# Fitting a Minibinder to a Ribbon-Helix-Helix Protein

An exposed β-strand offers backbone hydrogen bonds that need a precisely aligned partner, while a hydrophobic helical face needs side chains of complementary shape. Our target, a CopG-family ribbon-helix-helix protein from Pseudomonadota, posed both problems at once to a 76-residue minibinder. Every structure and change in binding here was predicted by computation, and none was observed in an experiment.

The target sequence: MKRPKDETLSIRTSRDIKQLLRIAAERERRSIASMIEVLILKYAQEQGLQAEAPLEEETKKGKGSDGTH

The starting binder: AEEEEYYFKIKITEEDGTVTATIYLTTGDDTTTAVTITVKVKSPEQRRRFIRAIKEAIEEIIALAEEAARRRRLLN

At the start, the binder's first strand paired with the target's ribbon, from E7 to T13. Its helix lay across target residues L20, L21, I36, L39, I40 and Y43, and its third strand reached the target's loop around E52. Each new design was made from the best design so far and compared with it.

## 1. I54V/I58T/I61F

With I54V/I58T/I61F, the binder was predicted to hold the target less tightly. All three sites lay in the binder's helix, where I54 had grazed the target's I40, I58 had met its I11, and I61 had nestled among its L21, I36 and L39. The variant could not be placed reliably, so there were no new contacts to assign blame. The starting design stayed.

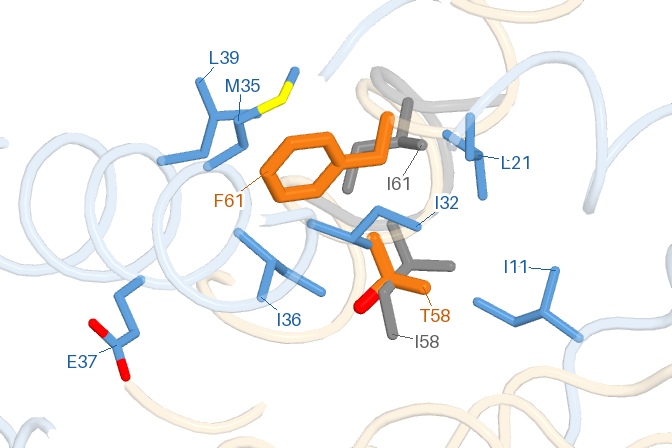
I61F and I58T near target I11, L21, I36 and L39, with old side chains gray, new ones orange and target residues blue. Dashes in these pictures mark polar contacts in a single prediction; the text follows the consensus of the predictions, so the two can differ.

## 2. I12S/R47E

The computed outcome of I12S/R47E was a loss of binding. Both binder positions had engaged the target's E7: I12, in the first strand, through a backbone hydrogen bond and packing, and R47, in the helix, through a salt bridge. Their replacements made only glancing contacts. Losing that grip on the end of the ribbon probably explained the decline, and the pair was dropped.

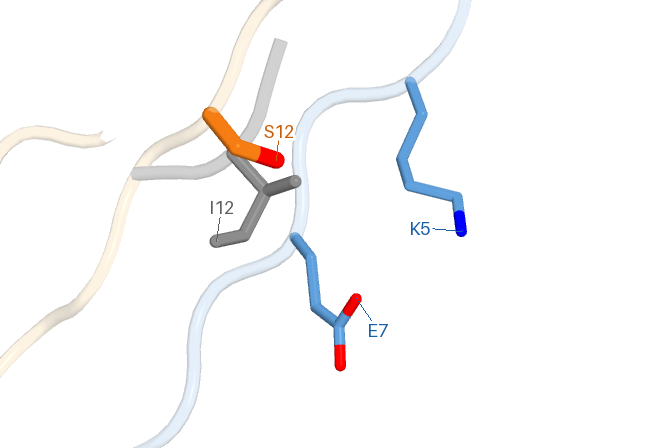
I12S beside target K5 and E7.

## 3. Y6N/R72L

Next came Y6N/R72L, whose predicted binding was on par with the best design so far. In the first strand, asparagine kept tyrosine's backbone bond to target T13 and added hydrogen bonds to the backbone of target S14 and R15. In the helix, leucine settled against target I23, which arginine had only brushed. Some packing was lost elsewhere, and neither substitution was kept.

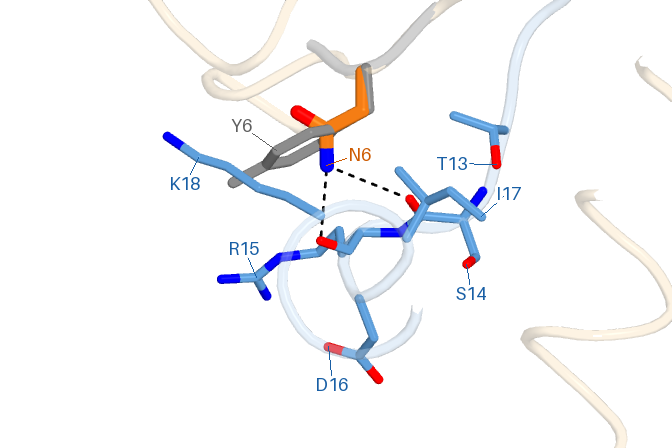
Y6N beside target T13, S14, R15 and I17.

## 4. V39L/E56K

Modelled affinity after V39L/E56K stood level with that of the best design so far. The longer leucine in the third strand reached target L49 as well as A51, but the binder's nearby I37 lost some packing. Position 56 leaned on target Y43 with either charge, suggesting that this contact relied on the side chain's hydrocarbon stem. The starting design remained.

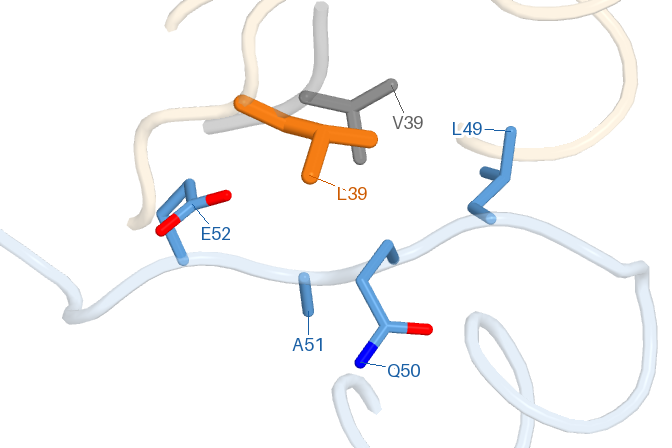
V39L beside target L49 and A51.

## 5. T27V/F50Q/A57R

The prediction for T27V/F50Q/A57R, in short: a large setback. Binder T27 had touched target K18, binder F50 had met target L49, and the small A57 had sat against target L39, I40 and Y43. No dependable complex emerged afterward. Arginine plausibly brought too much bulk and charge to that hydrophobic spot, though its companions could have contributed. All were discarded.

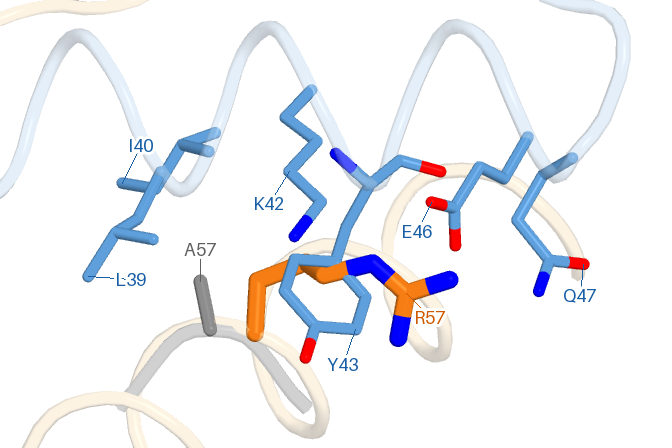
A57R near target L39, I40 and Y43, with the variant laid onto the earlier design's pose.

## 6. T27S/A34L/E56R

With T27S/A34L/E56R, the binder was expected to bind more tightly. Leucine in the third strand reached target I36, whereas alanine had merely skimmed target A33. Serine gave up threonine's contact with target K18, and arginine still rested on target Y43. Elsewhere, binder R72 gained a salt bridge to target E26. Added hydrophobic burial was one plausible cause, but no substitution was tested alone. All three were carried forward.

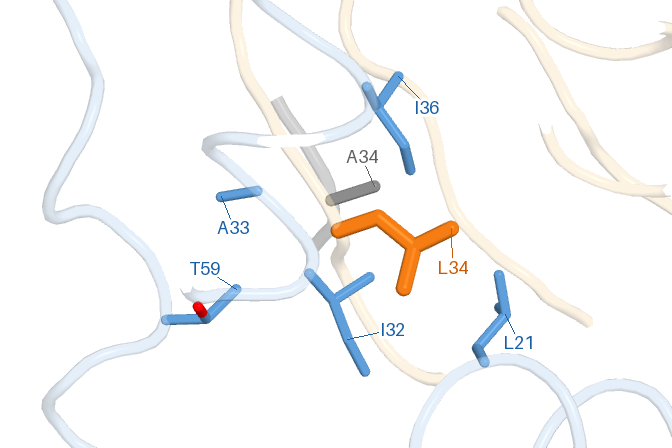
A34L near target I32, A33 and I36.

## 7. E4W/V39H

E4W/V39H brought no real change in predicted binding. Tryptophan, in the binder's opening loop, lay against target R15, which glutamate had hardly reached. Histidine exchanged valine's contact with target A51 for one with L49. These peripheral sites seemed to tolerate quite different side chains, and the pair was left behind.

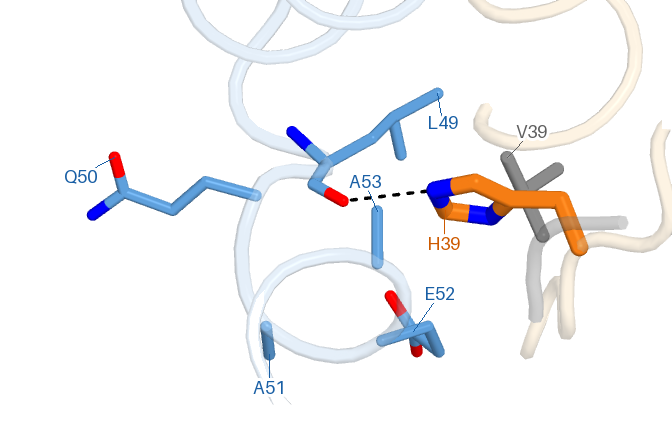
V39H beside target L49, Q50 and A51.

## 8. E5N/Y6G

For the E5N/Y6G variant, computed binding was stronger than that of the best design so far. Asparagine stayed against target R12 but surrendered the salt bridge. Glycine lost tyrosine's packing on target R15, I17 and K18, yet its backbone now bonded to target S14 as well as T13. Binder S27 also found the backbone of target R15. Removing the ring may have let the chains settle together, though E5N could share the credit. Both were kept.

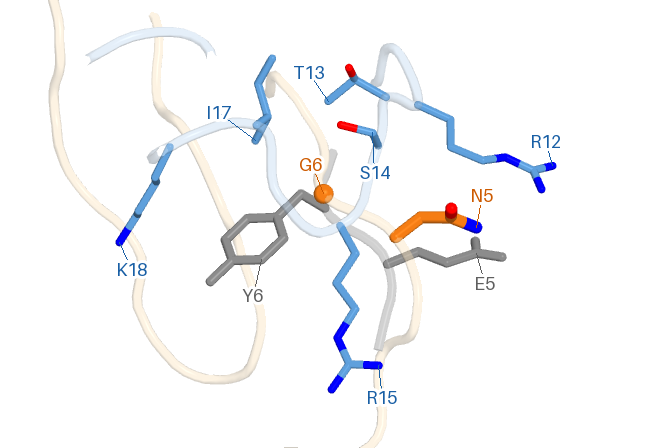
Y6G and E5N along target R12, T13, S14 and R15.

## 9. Q46E/I61F

Predicted affinity after Q46E/I61F fell below that of the best design so far. Glutamate preserved glutamine's contact with target L49. Phenylalanine still met target M35 and I36 but traded L39 for I32, while binder F8 and L25 both came away from target I17. The ring may have disturbed the surrounding hydrophobic fit. Neither substitution survived.

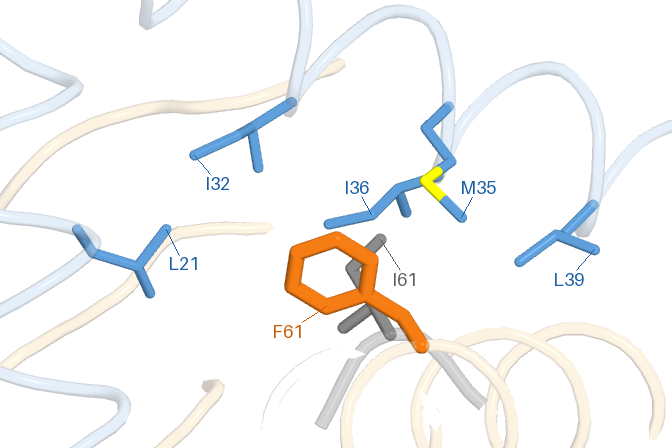
I61F among target I32, M35, I36 and L39.

## 10. I51H/R52S

The computed verdict on I51H/R52S: a neutral change. Histidine formed a hydrogen bond to target E7, which isoleucine had scarcely touched, while serine lost arginine's hydrogen bond to target Q47. The gain and loss along the binder's helix may have cancelled, and the design was set aside.

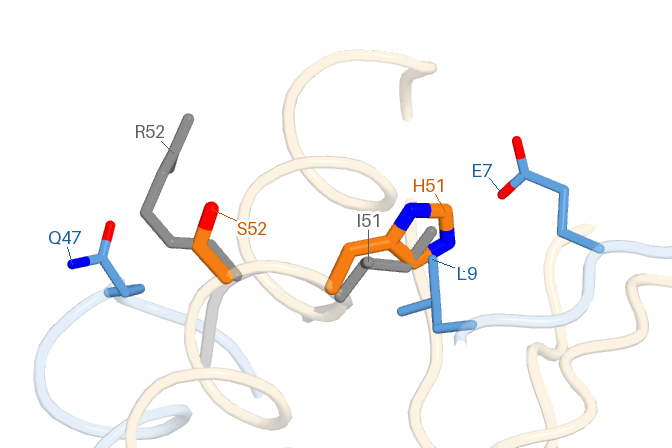
I51H and R52S with target E7, L9 and Q47.

## 11. Y7E/T38A/I61F

With Y7E/T38A/I61F, the modelled binder held on less tightly. Position 7 left target R12 to hydrogen-bond with S10, and alanine retained threonine's backbone bond to target E52. Phenylalanine added target L21 and I32 to isoleucine's partners, but binder L34 lost target I36. I61F had again accompanied a decline, suggesting that touching more residues did not mean fitting them better. None was adopted.

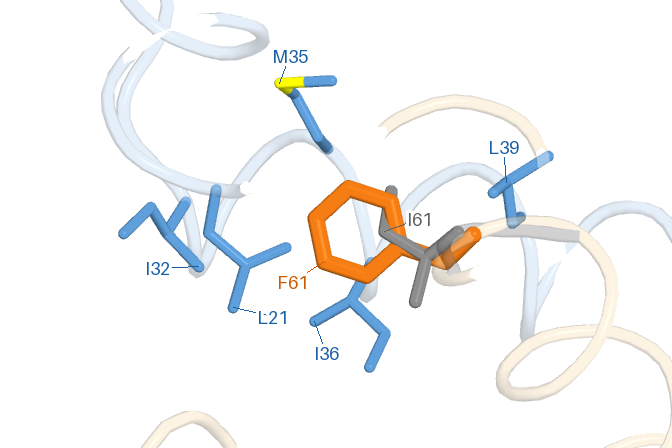
I61F among target L21, I32, M35, I36 and L39.

## 12. V35T/A68V

The predicted outcome of V35T/A68V was a gain in binding. Threonine resembles valine in shape but carries a hydroxyl, and it turned a faint third-strand contact with target E37 into a hydrogen bond. In the helix, valine kept alanine's contacts with target I23 and A24 and extended to L20. Each modest change suited its neighbors, polar or hydrophobic, so either might have helped. Both went forward.

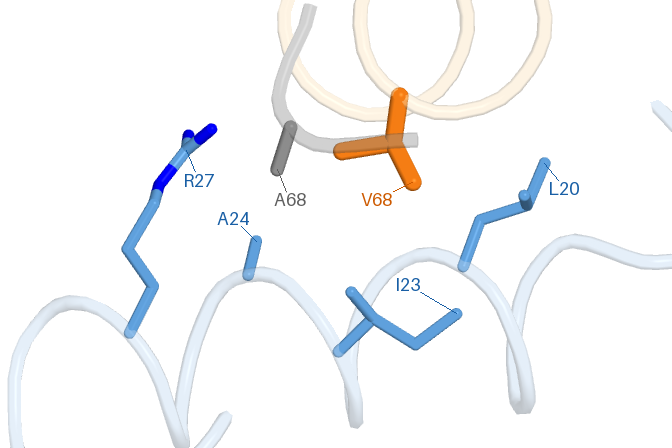
A68V against target L20, I23 and A24.

## 13. E3L/A57L

Then came E3L/A57L, whose predicted binding was far weaker than that of the best design so far. No trustworthy arrangement was found for this variant. Binder E3 had only grazed target R15 from a loop, making A57, tucked against target L39, I40 and Y43, the likelier culprit. Since hydrophobic leucine fared as poorly as arginine had, size seemed the shared problem. The pair was rejected.

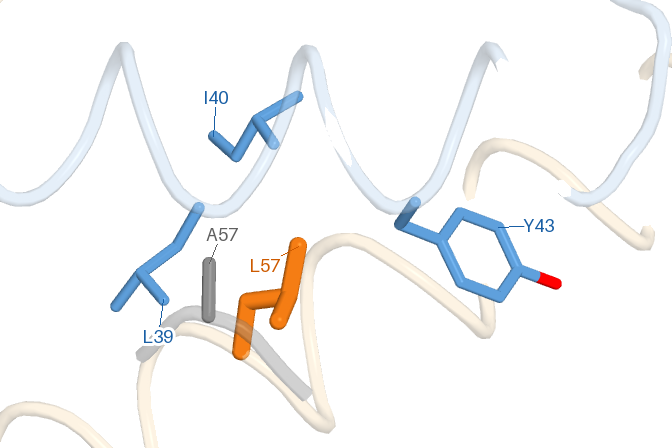
A57L with target L39, I40 and Y43.

## 14. G6A/I54V

Computed affinity after G6A/I54V matched that of the best design so far. Alanine kept the backbone bond to target T13 but lost the one to S14, so neither glycine nor that bond seemed essential. Valine, like isoleucine, rested on target I40. The binder kept G6 and I54.

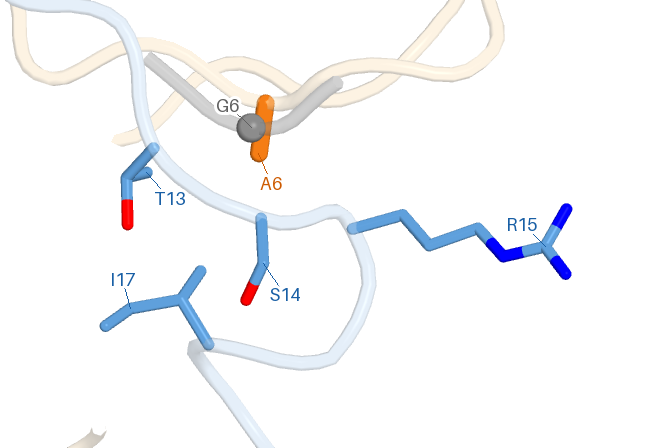
G6A beside target T13 and S14.

## 15. R49S/I54V

In sum, R49S/I54V was predicted to be neutral. Serine still touched target Q47, although arginine's hydrogen bond to that residue's backbone disappeared, and valine again covered target I40. Both helix positions apparently tolerated shorter side chains, but neither change was retained.

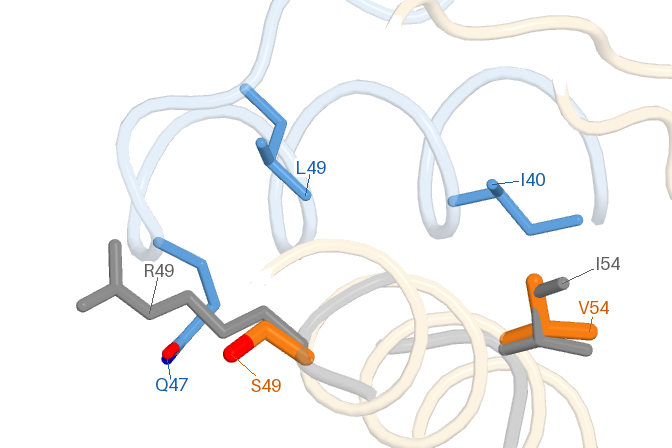
R49S and I54V near target I40, Q47 and L49.

## 16. T36V/R47L

With T36V/R47L, the binder was predicted to bind far less tightly. Position 36 only skirted target E52, A53 and P54, before and after. Leucine, however, lost arginine's salt bridge to target E7 and its hydrogen bond to the backbone of target K5, with no lasting contact in return. Together with the earlier R47E design, this pointed to R47 as an anchor. The pair was dropped.

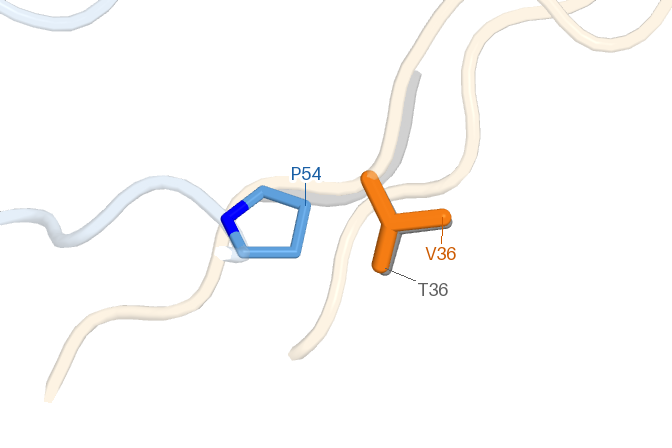
T36V near target P54.

## 17. F8Y/F50M

The modelled outcome of F8Y/F50M was a large loss of binding. Tyrosine preserved the strand's backbone bond to target I11, but touched target L21 in place of T13, I17 and I36. Methionine actually made firmer contact than F50 had, meeting target A44 and L49. A hydroxyl is costly to bury without a partner, which made F8Y a reasonable, unproven suspect. Neither was kept.

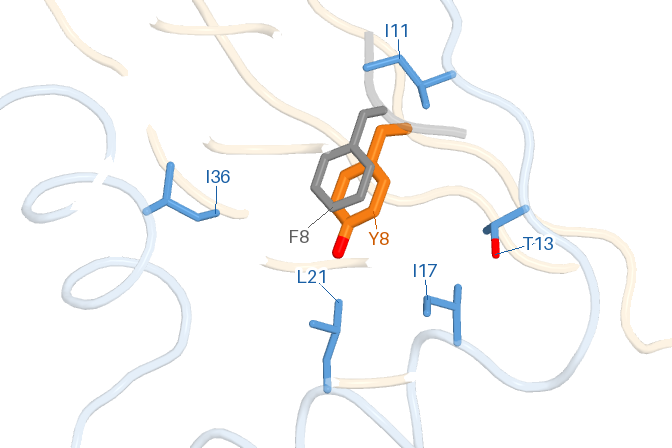
F8Y among target I11, T13, I17, L21 and I36.

## 18. F8I/A69L

For F8I/A69L, expected binding was much weaker than that of the best design so far. Isoleucine still paired with target I11 and touched T13, but exchanged target I17 and I36 for L21. In the helix, leucine spread beyond target L20 to D16 and I17. Crowding there was possible, but both replacements of F8 had lost the same partners, suggesting that phenylalanine's shape mattered. This pair was also discarded.

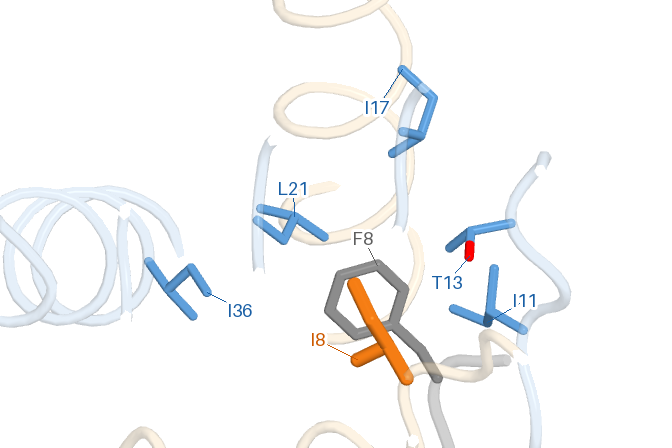
F8I among target I11, T13, I17, L21 and I36.

## 19. A1S/G28R

Predicted affinity after A1S/G28R stood above that of the best design so far. Position 1 made no lasting contact in either form, and neither had G28. Arginine reached from that binder loop to form a salt bridge with target D16, despite approaching the positive target R15. The attraction presumably outweighed the repulsion, though G28R was not tested alone. Both were kept.

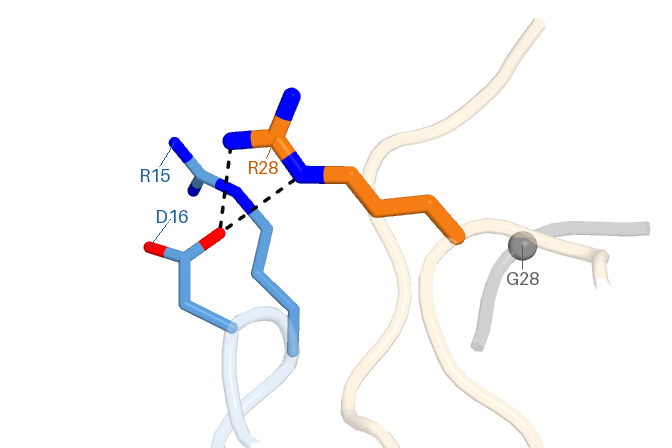
G28R beside target R15 and D16.

## What the target asked of a binder

Design 19 was the best overall, with a confidently modelled interface and far better predicted binding than the start. It carried A1S/E5N/Y6G/T27S/G28R/A34L/V35T/E56R/A68V.

Its sequence: SEEENGYFKIKITEEDGTVTATIYLTSRDDTTTLTTITVKVKSPEQRRRFIRAIKRAIEEIIALAEEVARRRRLLN

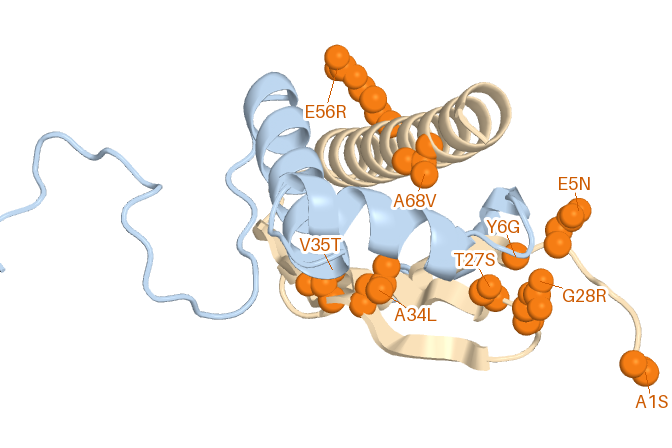
The whole final complex, with the target pale blue, the binder pale orange and side chains that differ from the start as orange spheres.

Because substitutions always came in groups, the lessons for single positions remained inferences. The predictions favored a binder strand paired with the target's ribbon through positions 6, 8, 10 and 12, with a small residue at 6 and phenylalanine at 8. In the binder's helix, they favored arginine at 47 facing target E7, alanine at 57 against target L39, I40 and Y43, and isoleucine at 61.

Around that core, predicted gains came with somewhat larger hydrophobic residues at binder positions 34 and 68, threonine at 35 for target E37, and arginine at 28 for target D16. Binder positions 39, 49 and 54 tolerated the alternatives tried in otherwise neutral designs. The changes to avoid, by these predictions, were bulk at 57, phenylalanine at 61, tyrosine or isoleucine at 8, and loss of the positive charge at 47.